Designing a minibinder for a VOC domain-containing protein

The surface the binder covers is a stretch of β-strands and the loops beside them, where hydrophobic side chains and a proline-rich segment lie among polar and charged groups. It belongs to a VOC domain-containing protein from Actinomycetota, and the binder is an 87-residue minibinder built of strands and helices. All structures and outcomes here are computed predictions, with no experiment behind them.

Target sequence: MPTTPTTGPDFVSFQVRDLDASATFYADVIGLSRIPAPNPDAVVFSTGPDHTAFAVRRPFPGVDLDAATPAPGYGIGVWFRNEDPVAVHGRVLAAGATVVQAPFDGPFGTQFAVLDPDGYTVTVHGDAA

Starting binder: SEAEEVADAIEELAGDGGALLAVFEFEGEEYYMAIFENGTAAQFNAEGDAEKFHVLKASVAYESVSMISFRRISPEELRELLRELRR

This is the structural model for those sequences.
């Protein structure tokens, strides 16, 4: 009997220490498109074209991000695509964010990794070169 | 027009059906989130601005406005909303 495959992830959410700072980083530095949302504890971004989303949000009750070791989200990789990853890298440097993998050319075009304000590692990459 | 293009896109997503509809305010504008039977959703403002129109997975829509109650609207109610958007 055939089974219907699960798809996604549809929605990735990071709990963050300073909502405004994290929203600014993902909107202005990474370049994600913010969408309207009524929840004052979260900022939501569209990550299409597959109609998915990414969010940053205030921690849920009982969550202590300072207890995460060595950092929140350790062991998880999140990758964002941009057609011009070199331009994104320039914004990362201008913002003073920590680059943890310097730009290099690989199977996904130019690629680099950066720490967000809470220490989550994110990768930005282009299209296959 | 821009609003006509948005309404046409919403109509295409909905097909012959209605929607689950939530209404909320964001930065002084009224927004609609409409979830369709095919697993997609449309977020749009009352003005039909293309730059504020987003297609989302239904799961994303449901989670992102989870504090707001959805109500089911009929295909006729949806078409009336879209007629207002086109105006």
């Amino acid at each position: 009997m055939p089974t219907t495959p699960t798809t996604g992830p549809d929605f990735v959410s990071f709990q963050v220490r300073d909502l405004d700072a994290s929203a600014t980083f993902y909107a202005d530095v990474i370049g994600l498109s913010r969408i309207p949302a009524p929840n004052p504890d979260a900022v939501v971004f569209s990550t299409g074209p597959d109609h998915t989303a990414f969010a940053v949000r205030r921690p849920f009750p009982g969550v202590d991000l300072d207890a995460a070791t060595p950092a929140p989200g350790y062991g998880i990789g999140v990758w964002f695509r941009n057609e011009d990853p070199v331009a994104v890298h320039g914004r990362v440097l201008a913002a003073g964010a920590t680059v943890v993998q310097a730009p290099f050319d690989g199977p996904f075009g130019t690629q680099f990794a950066v720490l967000d304000p809470d220490g989550y590692t994110v990768t930005v990459h282009g299209d296959a070169a | 027009s821009e609003a006509e293009e948005v309404a046409d896109a919403i109509e295409e997503l909905a097909g012959d059906g209605g929607a689950l509809l939530a209404v909320f305010e964001f930065e002084g504008e009224e927004y609609y989130m409409a979830i369709f039977e095919n697993g997609t959703a449309a977020q749009f403002n009352a003005e039909g601005d293309a730059e504020k129109f987003h297609v989302l997975k239904a799961s994303v829509a449901y989670e992102s406005v989870s504090m707001i109650s959805f109500r089911r609207i009929s295909p006729e109610e949806l078409r009336e909303l879209l007629r207002e958007l086109r105006r």

Each candidate is made from the working design, the best binder so far, and is compared with it. Changes are always in the binder, as are all residues not identified as the target's.

The first candidate is F24Y/F26Y, in strand 1. Phe24 lies against the target's Pro36, Ala37 and Pro38, and Phe26 against the same Pro36. The pair is predicted to be harmful and is dropped. Tyr24 hydrogen-bonds to the backbone of target Pro36, while Tyr26 bonds to target Arg34 and spreads along the proline loop. Tyr24 covers less of that loop and Val60 leaves target Asp10, so the new bonds may not repay the rearranged packing.

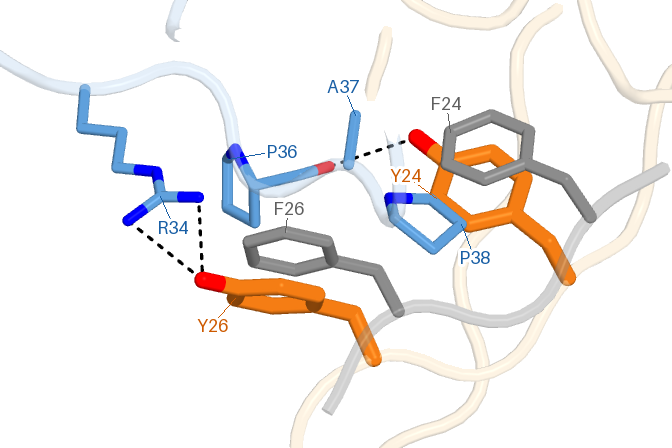
F24Y and F26Y beside target Arg34, Pro36, Ala37 and Pro38, with old side chains gray, new ones orange and target residues blue. In every panel, a dashed line is a polar contact in that particular model; only those that persist from model to model count as bonds in the text.

F24Y/S59A alters the same Phe24 along with Ser59 in helix 2, which touches and hydrogen-bonds to target Asp10. It ranks lower than the starting design. Tyr24 keeps only target Pro38, Ala59 just grazes the surface, and Val60 again leaves target Asp10. Thinner contact at both sites is a plausible cause.

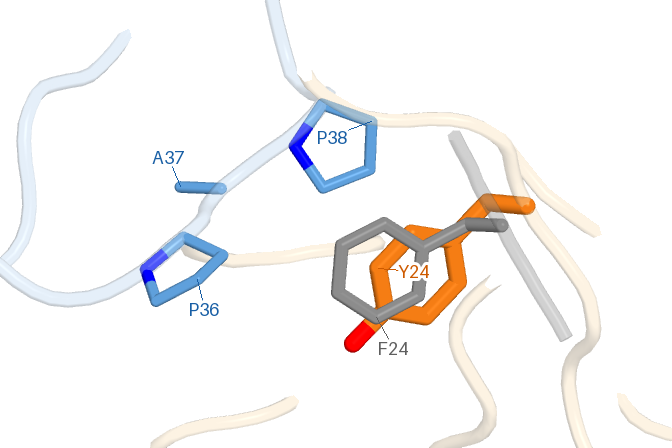
F24Y beside target Pro36, Ala37 and Pro38.

F24I/K57A replaces the ring on the proline loop and Lys57 in strand 4, which forms a salt bridge with target Asp10, touches target Thr52 and pairs backbones with target His51. The combination is predicted to be strongly deleterious. The binder can no longer be placed reliably, perhaps because separate parts of the interface lose support together.

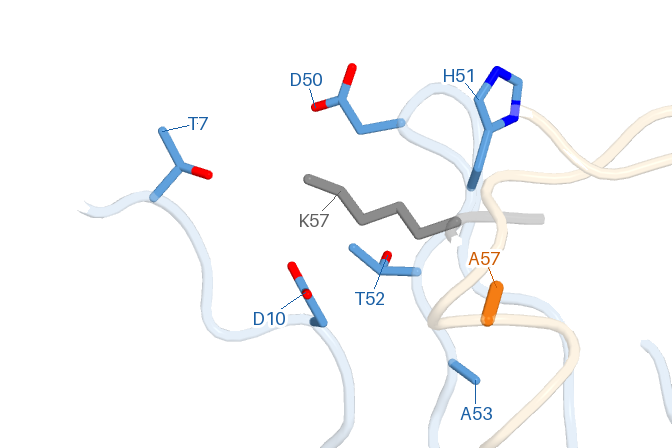
K57A laid onto the earlier design's pose, near target Asp10, His51 and Thr52.

In F26Y/S64V, the old Phe26 rests on target Pro36, while Ser64 in helix 2 only brushes the target's Phe11, Ala37, Pro38 and Val44. This candidate ranks higher and becomes the working design. Tyr26 keeps its proline contact and adds a hydrogen bond to target Arg34, and Val64 settles against target Ala37. Valine probably suits these nonpolar surroundings better than serine, though either change could supply the gain.

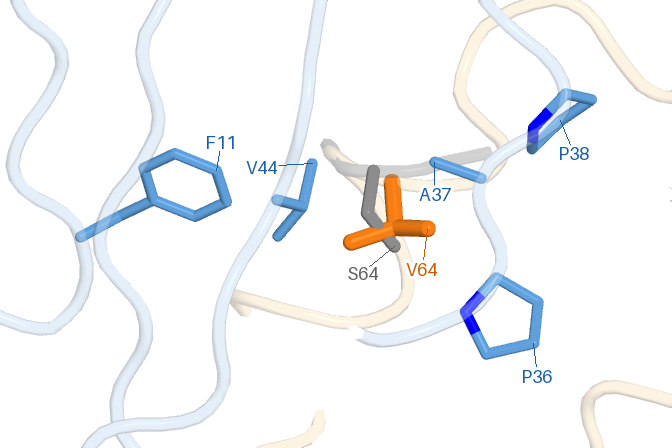
S64V among target Phe11, Pro36, Ala37, Pro38 and Val44.

F24Y/V65A/S66G takes in Phe24 on the proline loop, Val65 against target Pro38, and Ser66, a loop residue with no lasting target contact. The set is predicted to be beneficial and is carried forward. Tyr24 rests on target Pro38, Tyr26 gains target Ala37, and Ala65 and Gly66 make only glancing contact. Glu63 gains a backbone hydrogen bond to target Asn39 and a salt bridge with target Arg57. In exchange, Lys57 loses its salt bridge and Val60 leaves the target's Asp10 and Thr52. Smaller residues at the end of helix 2 may let it sit differently, but no single change is isolated.

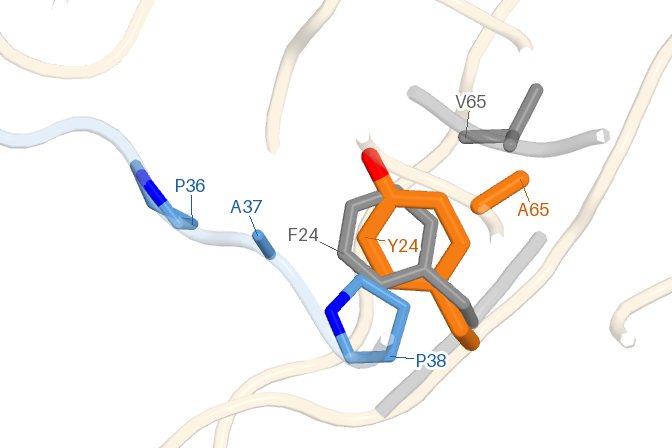
F24Y and V65A beside target Pro36, Ala37 and Pro38.

S59A/V60A trims neighbors in helix 2: Ser59, bonded to target Asp10, and Val60, seated on the target's Phe11 and Ala53. The result is predicted to bind more weakly. Both alanines touch target Phe11, but the hydrogen bond and the contact with target Ala53 go, as does the packing of Lys57 against target His51. Alanine may be too short to fill valine's place.

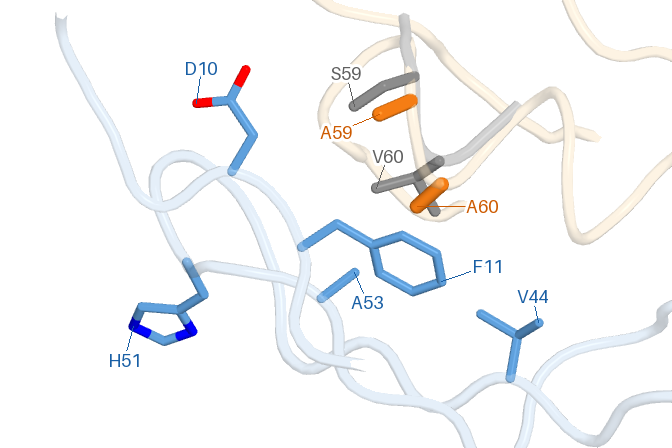
S59A and V60A near target Asp10, Phe11, His51 and Ala53.

Y31F/Q43V changes residues in strands 2 and 3 that both touch target Pro36, with Gln43 also bonding to its backbone. The effect is predicted to be neutral, and the working design stands. Phe31 keeps the proline contact and Val43 meets target Ile35. Tyr24 takes over the bond to that proline's backbone and His54 bonds to target Ser46, while Val55 loses its backbone bond to target His51. Gains and losses appear to cancel.

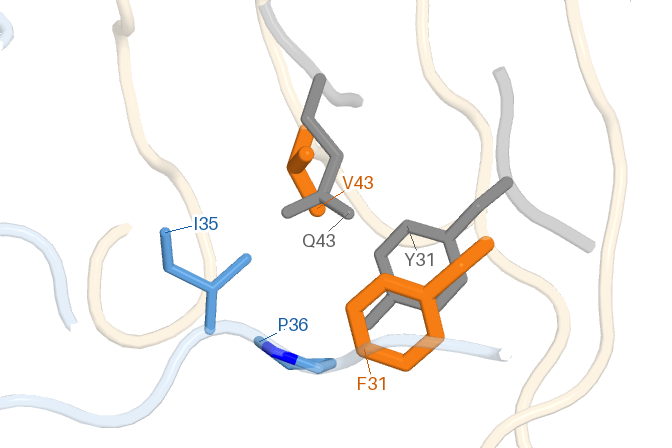
Y31F and Q43V beside target Ile35 and Pro36.

V60A/I68V/L81I involves Val60 on the target's Phe11 and Ala53, the loop residue Ile68 on target Pro38, and Leu81 in helix 3, off the interface. It ranks far lower. Val68 still reaches the proline, but Ala60 loses target Ala53, and the hydrogen bonds from Val55 and Ser59 disappear. New contacts elsewhere, including a restored Lys57 salt bridge, apparently cannot compensate.

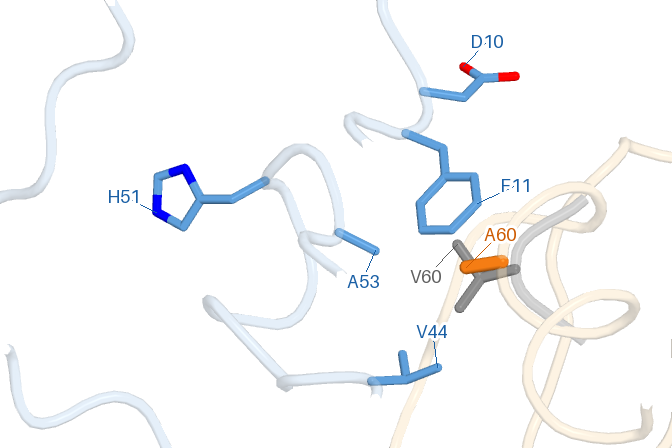
V60A near target Asp10, Phe11, Val44 and Ala53.

A34L/I68V enlarges Ala34, a strand 2 residue that does not engage the target, and shortens Ile68 on target Pro38. This is predicted to be harmful. Val68 keeps the same partner and Leu34 gains none, so the contacts leave the result unexplained.

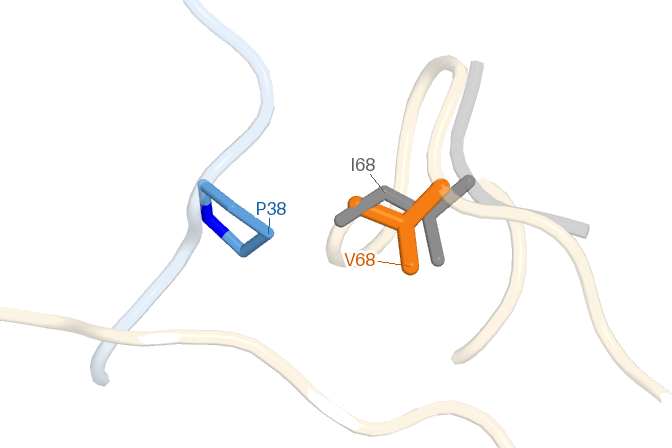
I68V beside target Pro38.

Next comes A9E/Y24F/V55S. Ala9 in helix 1 has no stable target contact, Tyr24 lies on target Pro38, and Val55 in strand 4 both touches target His51 and bonds to it through the backbone. Predicted binding is much weaker. Phe24 touches the target's Pro36 and Pro38, but Ser55 retains only the backbone bond, and Leu56 comes away from target Ile35. Looser packing along strand 4 could account for some of the loss.

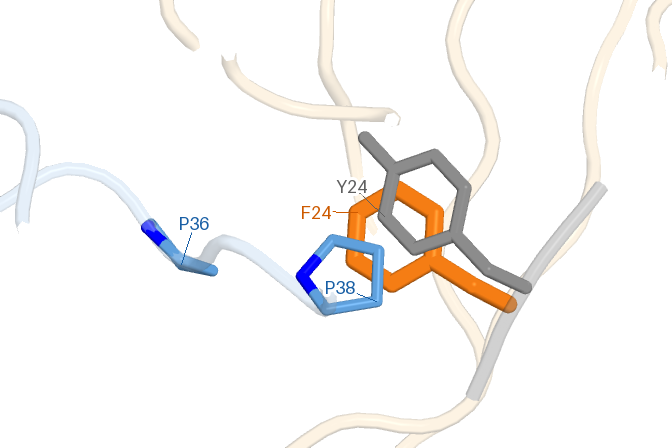
Y24F beside target Pro36 and Pro38.

M33L/Q43V/S59A combines Met33, off the interface in strand 2, with Gln43 and Ser59, which hydrogen-bond to the target's Pro36 and Asp10 respectively. The changes are predicted to be harmless, but bring no gain and are not kept. Leu33 and Ala59 have no steady partner on the target, and Val55 loses its backbone bond. Once more Val43 finds target Ile35 and Tyr24 bonds to the backbone of target Pro36 while covering more of the loop, which may offset the losses.

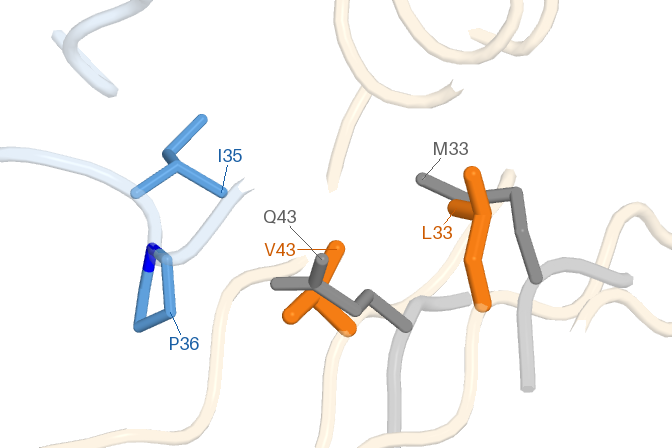
M33L and Q43V with target Ile35 and Pro36.

E30R/I68V reverses the charge of Glu30, a strand 2 residue without a target partner, and shortens Ile68 on target Pro38. Together they are predicted to be strongly deleterious. Arg30 stays off the target and Val68 stays on the proline. However, Glu63 and Val64 lose their backbone bonds to target Asn39, and the salt bridge to target Arg57 breaks. Contacts return at the target's Arg34 and Asp10, which suggests that these are worth less than the ones lost.

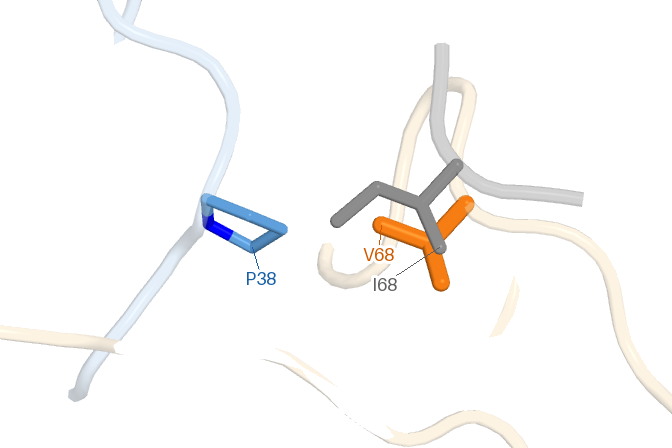
I68V and target Pro38.

E25R/K57D/S59V alters Glu25, which skims target Pro38, Lys57, which lies on the target's Asp10 and His51, and Ser59, bonded to that same aspartate. The candidate ranks much lower. Arg25 has no lasting contact and Val59 cannot make serine's hydrogen bond. Asp57 preserves the backbone pairing but brings a negative charge close to target Asp10, so repulsion probably contributes.

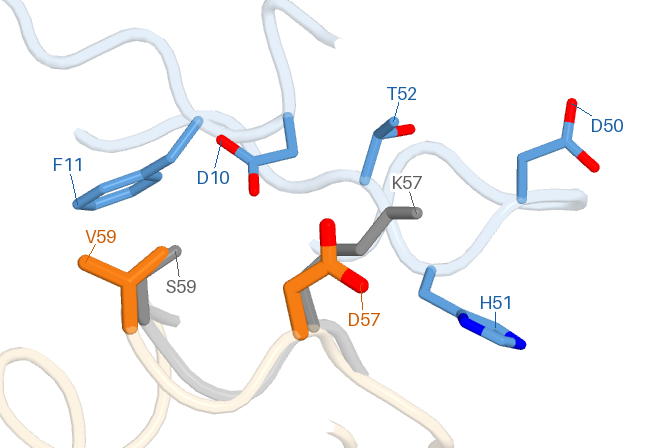
K57D and S59V near target Asp10, Phe11, His51 and Thr52.

D8R/V60A swaps the charge of Asp8 in helix 1, which has no regular target partner, and trims Val60 on the target's Phe11 and Ala53. It is predicted to bind more weakly. Arg8 finds no partner, Ala60 keeps only target Phe11, and the hydrogen bonds from Lys57 to target His51 and from Ser59 to target Asp10 are lost. Every candidate with Ala60 loses neighboring contacts too, so valine may help seat this whole region.

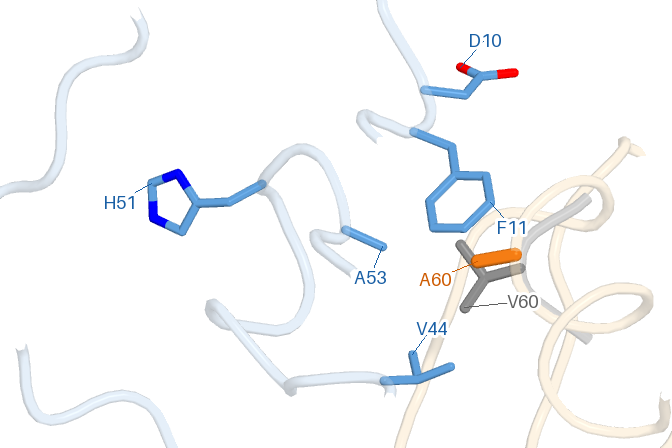
V60A near target Asp10, Phe11, His51 and Ala53.

Y31K/L56D replaces Tyr31, on target Pro36, and Leu56 in strand 4, on target Ile35. It is predicted to be very harmful, and no dependable arrangement of the complex emerges. Both target partners are nonpolar, and burying charged groups against them would likely cost hydration with little in return.

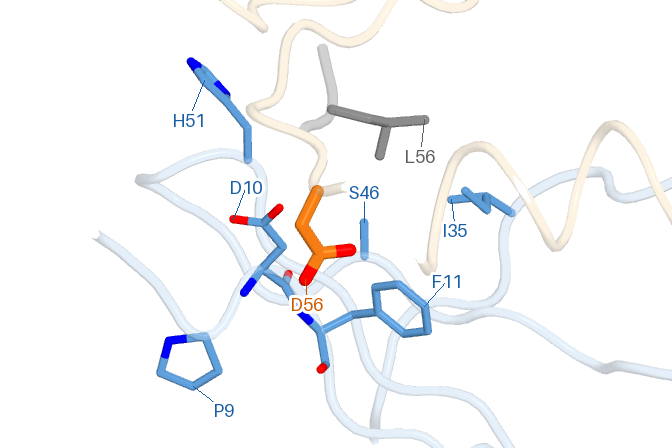
L56D laid onto the earlier design's pose, near target Phe11, Ile35, Ser46 and His51.

In L56Q/V60F/A65I, the outgoing residues are Leu56 on target Ile35, Val60 on the target's Phe11 and Ala53, and Ala65, which grazes the target's Pro38 and Asn39. This candidate ranks far lower, and its position on the target is uncertain. Glutamine puts a polar group at a nonpolar site, and the larger residues in helix 2 may crowd the surface, but their effects cannot be separated.

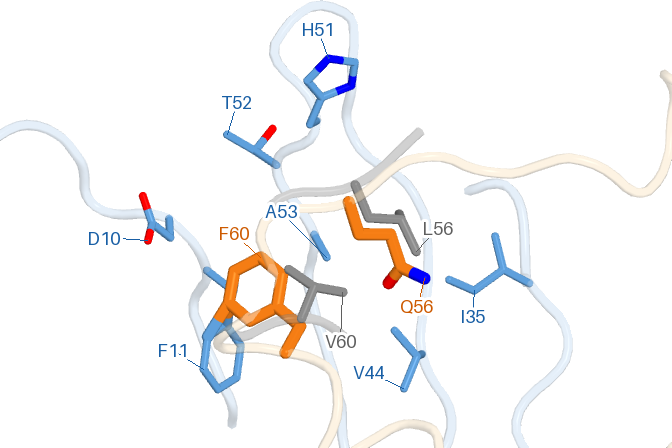
L56Q and V60F laid onto the earlier design's pose, near target Phe11, Ile35, Val44 and Ala53.

K57L/E63M exchanges charged side chains for nonpolar ones. Lys57 lies on the target's Asp10 and His51, while Glu63 touches target Phe11, bonds through the backbone to target Asn39 and pairs with target Arg57. The exchange is predicted to be deleterious. Both backbone bonds survive, Leu57 adds target Thr52, and Met63 adds the target's Val44 and Ala55. The extra packing seems not to repay the lost salt bridge and the missing positive charge near target Asp10.

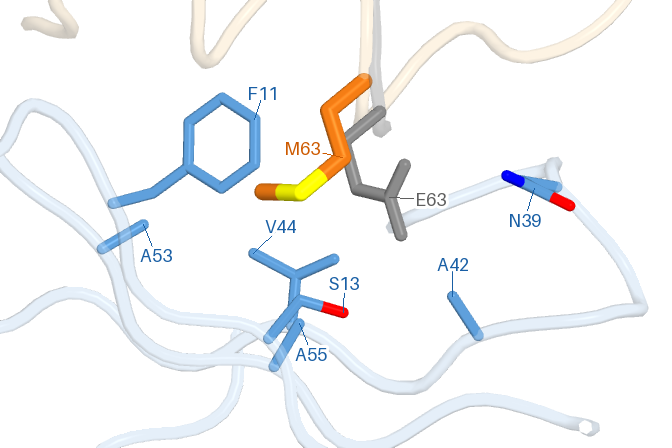
E63M among target Phe11, Asn39, Val44 and Ala55.

H54T/K57Y lies wholly in strand 4, where His54 rests on target Ile35 and Lys57 touches target Asp10 and pairs backbones with target His51. It ranks lower than the working design. Thr54 scarcely reaches its partner, and although Tyr57 covers the target's Asp10, His51 and Thr52, neither it nor Val55 keeps the backbone bond to that histidine. The strand is probably less well anchored.

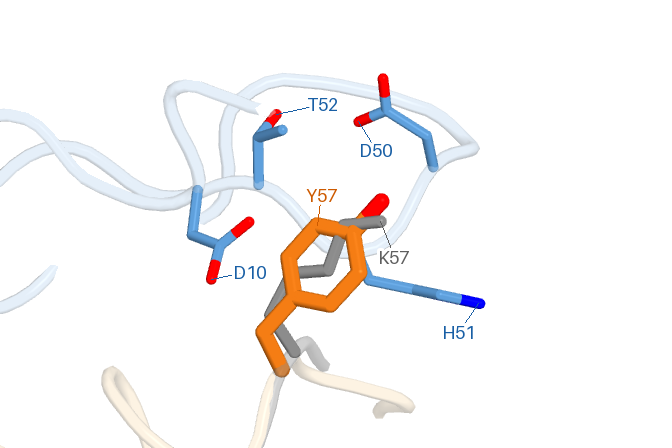
K57Y beside target Asp10, Asp50, His51 and Thr52.

Y26F/K57G/A65Y changes Tyr26 on the target's Pro36 and Ala37, Lys57 on the target's Asp10 and His51, and Ala65 at the edge of the target's Pro38 and Asn39. The result is predicted to bind far more weakly, and its contacts cannot be read with confidence. Glycine may loosen strand 4, and tyrosine may be too bulky for the end of helix 2.

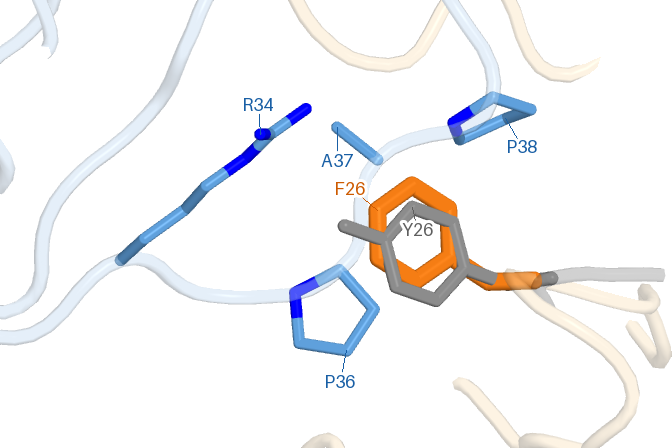
Y26F beside target Arg34, Pro36, Ala37 and Pro38.

The best design overall is the working design carrying F24Y/F26Y/S64V/V65A/S66G. It ranks far higher than the starting binder, and its interface is predicted with confidence.

Final binder: SEAEEVADAIEELAGDGGALLAVYEYEGEEYYMAIFENGTAAQFNAEGDAEKFHVLKASVAYEVAGMISFRRISPEELRELLRELRR

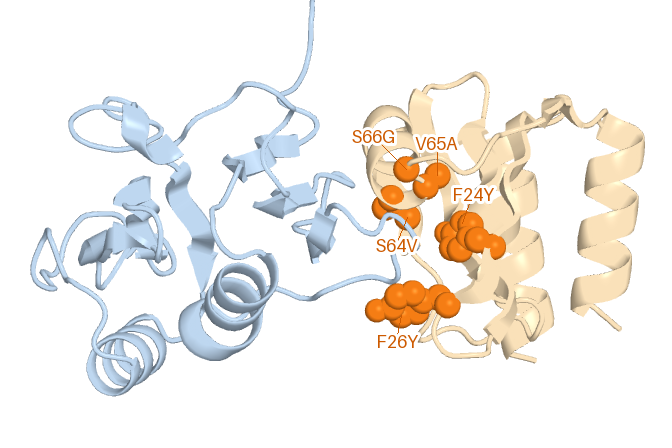
The whole final complex, with the target pale blue, the binder pale orange and the side chains that differ from the start shown as orange spheres.

On this target, the predictions favor nonpolar cover for its loop from Ile35 to Pro38. The binder supplies that with aromatic rings at 24, 26 and 31, leucine at 56 and isoleucine at 68, alongside His54. Phenylalanine at 31 and valine at 43 are tolerated together. Strand 4 does best with Val55 and Lys57, which hold backbone bonds to target His51 and keep a positive charge near target Asp10.

In helix 2, the favored arrangement has valine at 60 on the target's Phe11 and Ala53, glutamate at 63 facing target Arg57, and valine at 64 on the target's Ala37 and Val44. Small residues follow at 65 and 66, and the end of the helix makes backbone bonds to target Asn39. The Ser59 hydrogen bond appears dispensable in at least one setting.

The predictions argue against charged or polar replacements at 31, 55 and 56, an acid or a very small residue at 57, alanine or phenylalanine at 60, bulk at 65, and valine at 68. These changes all come in combinations, so the preference at any one position remains an inference.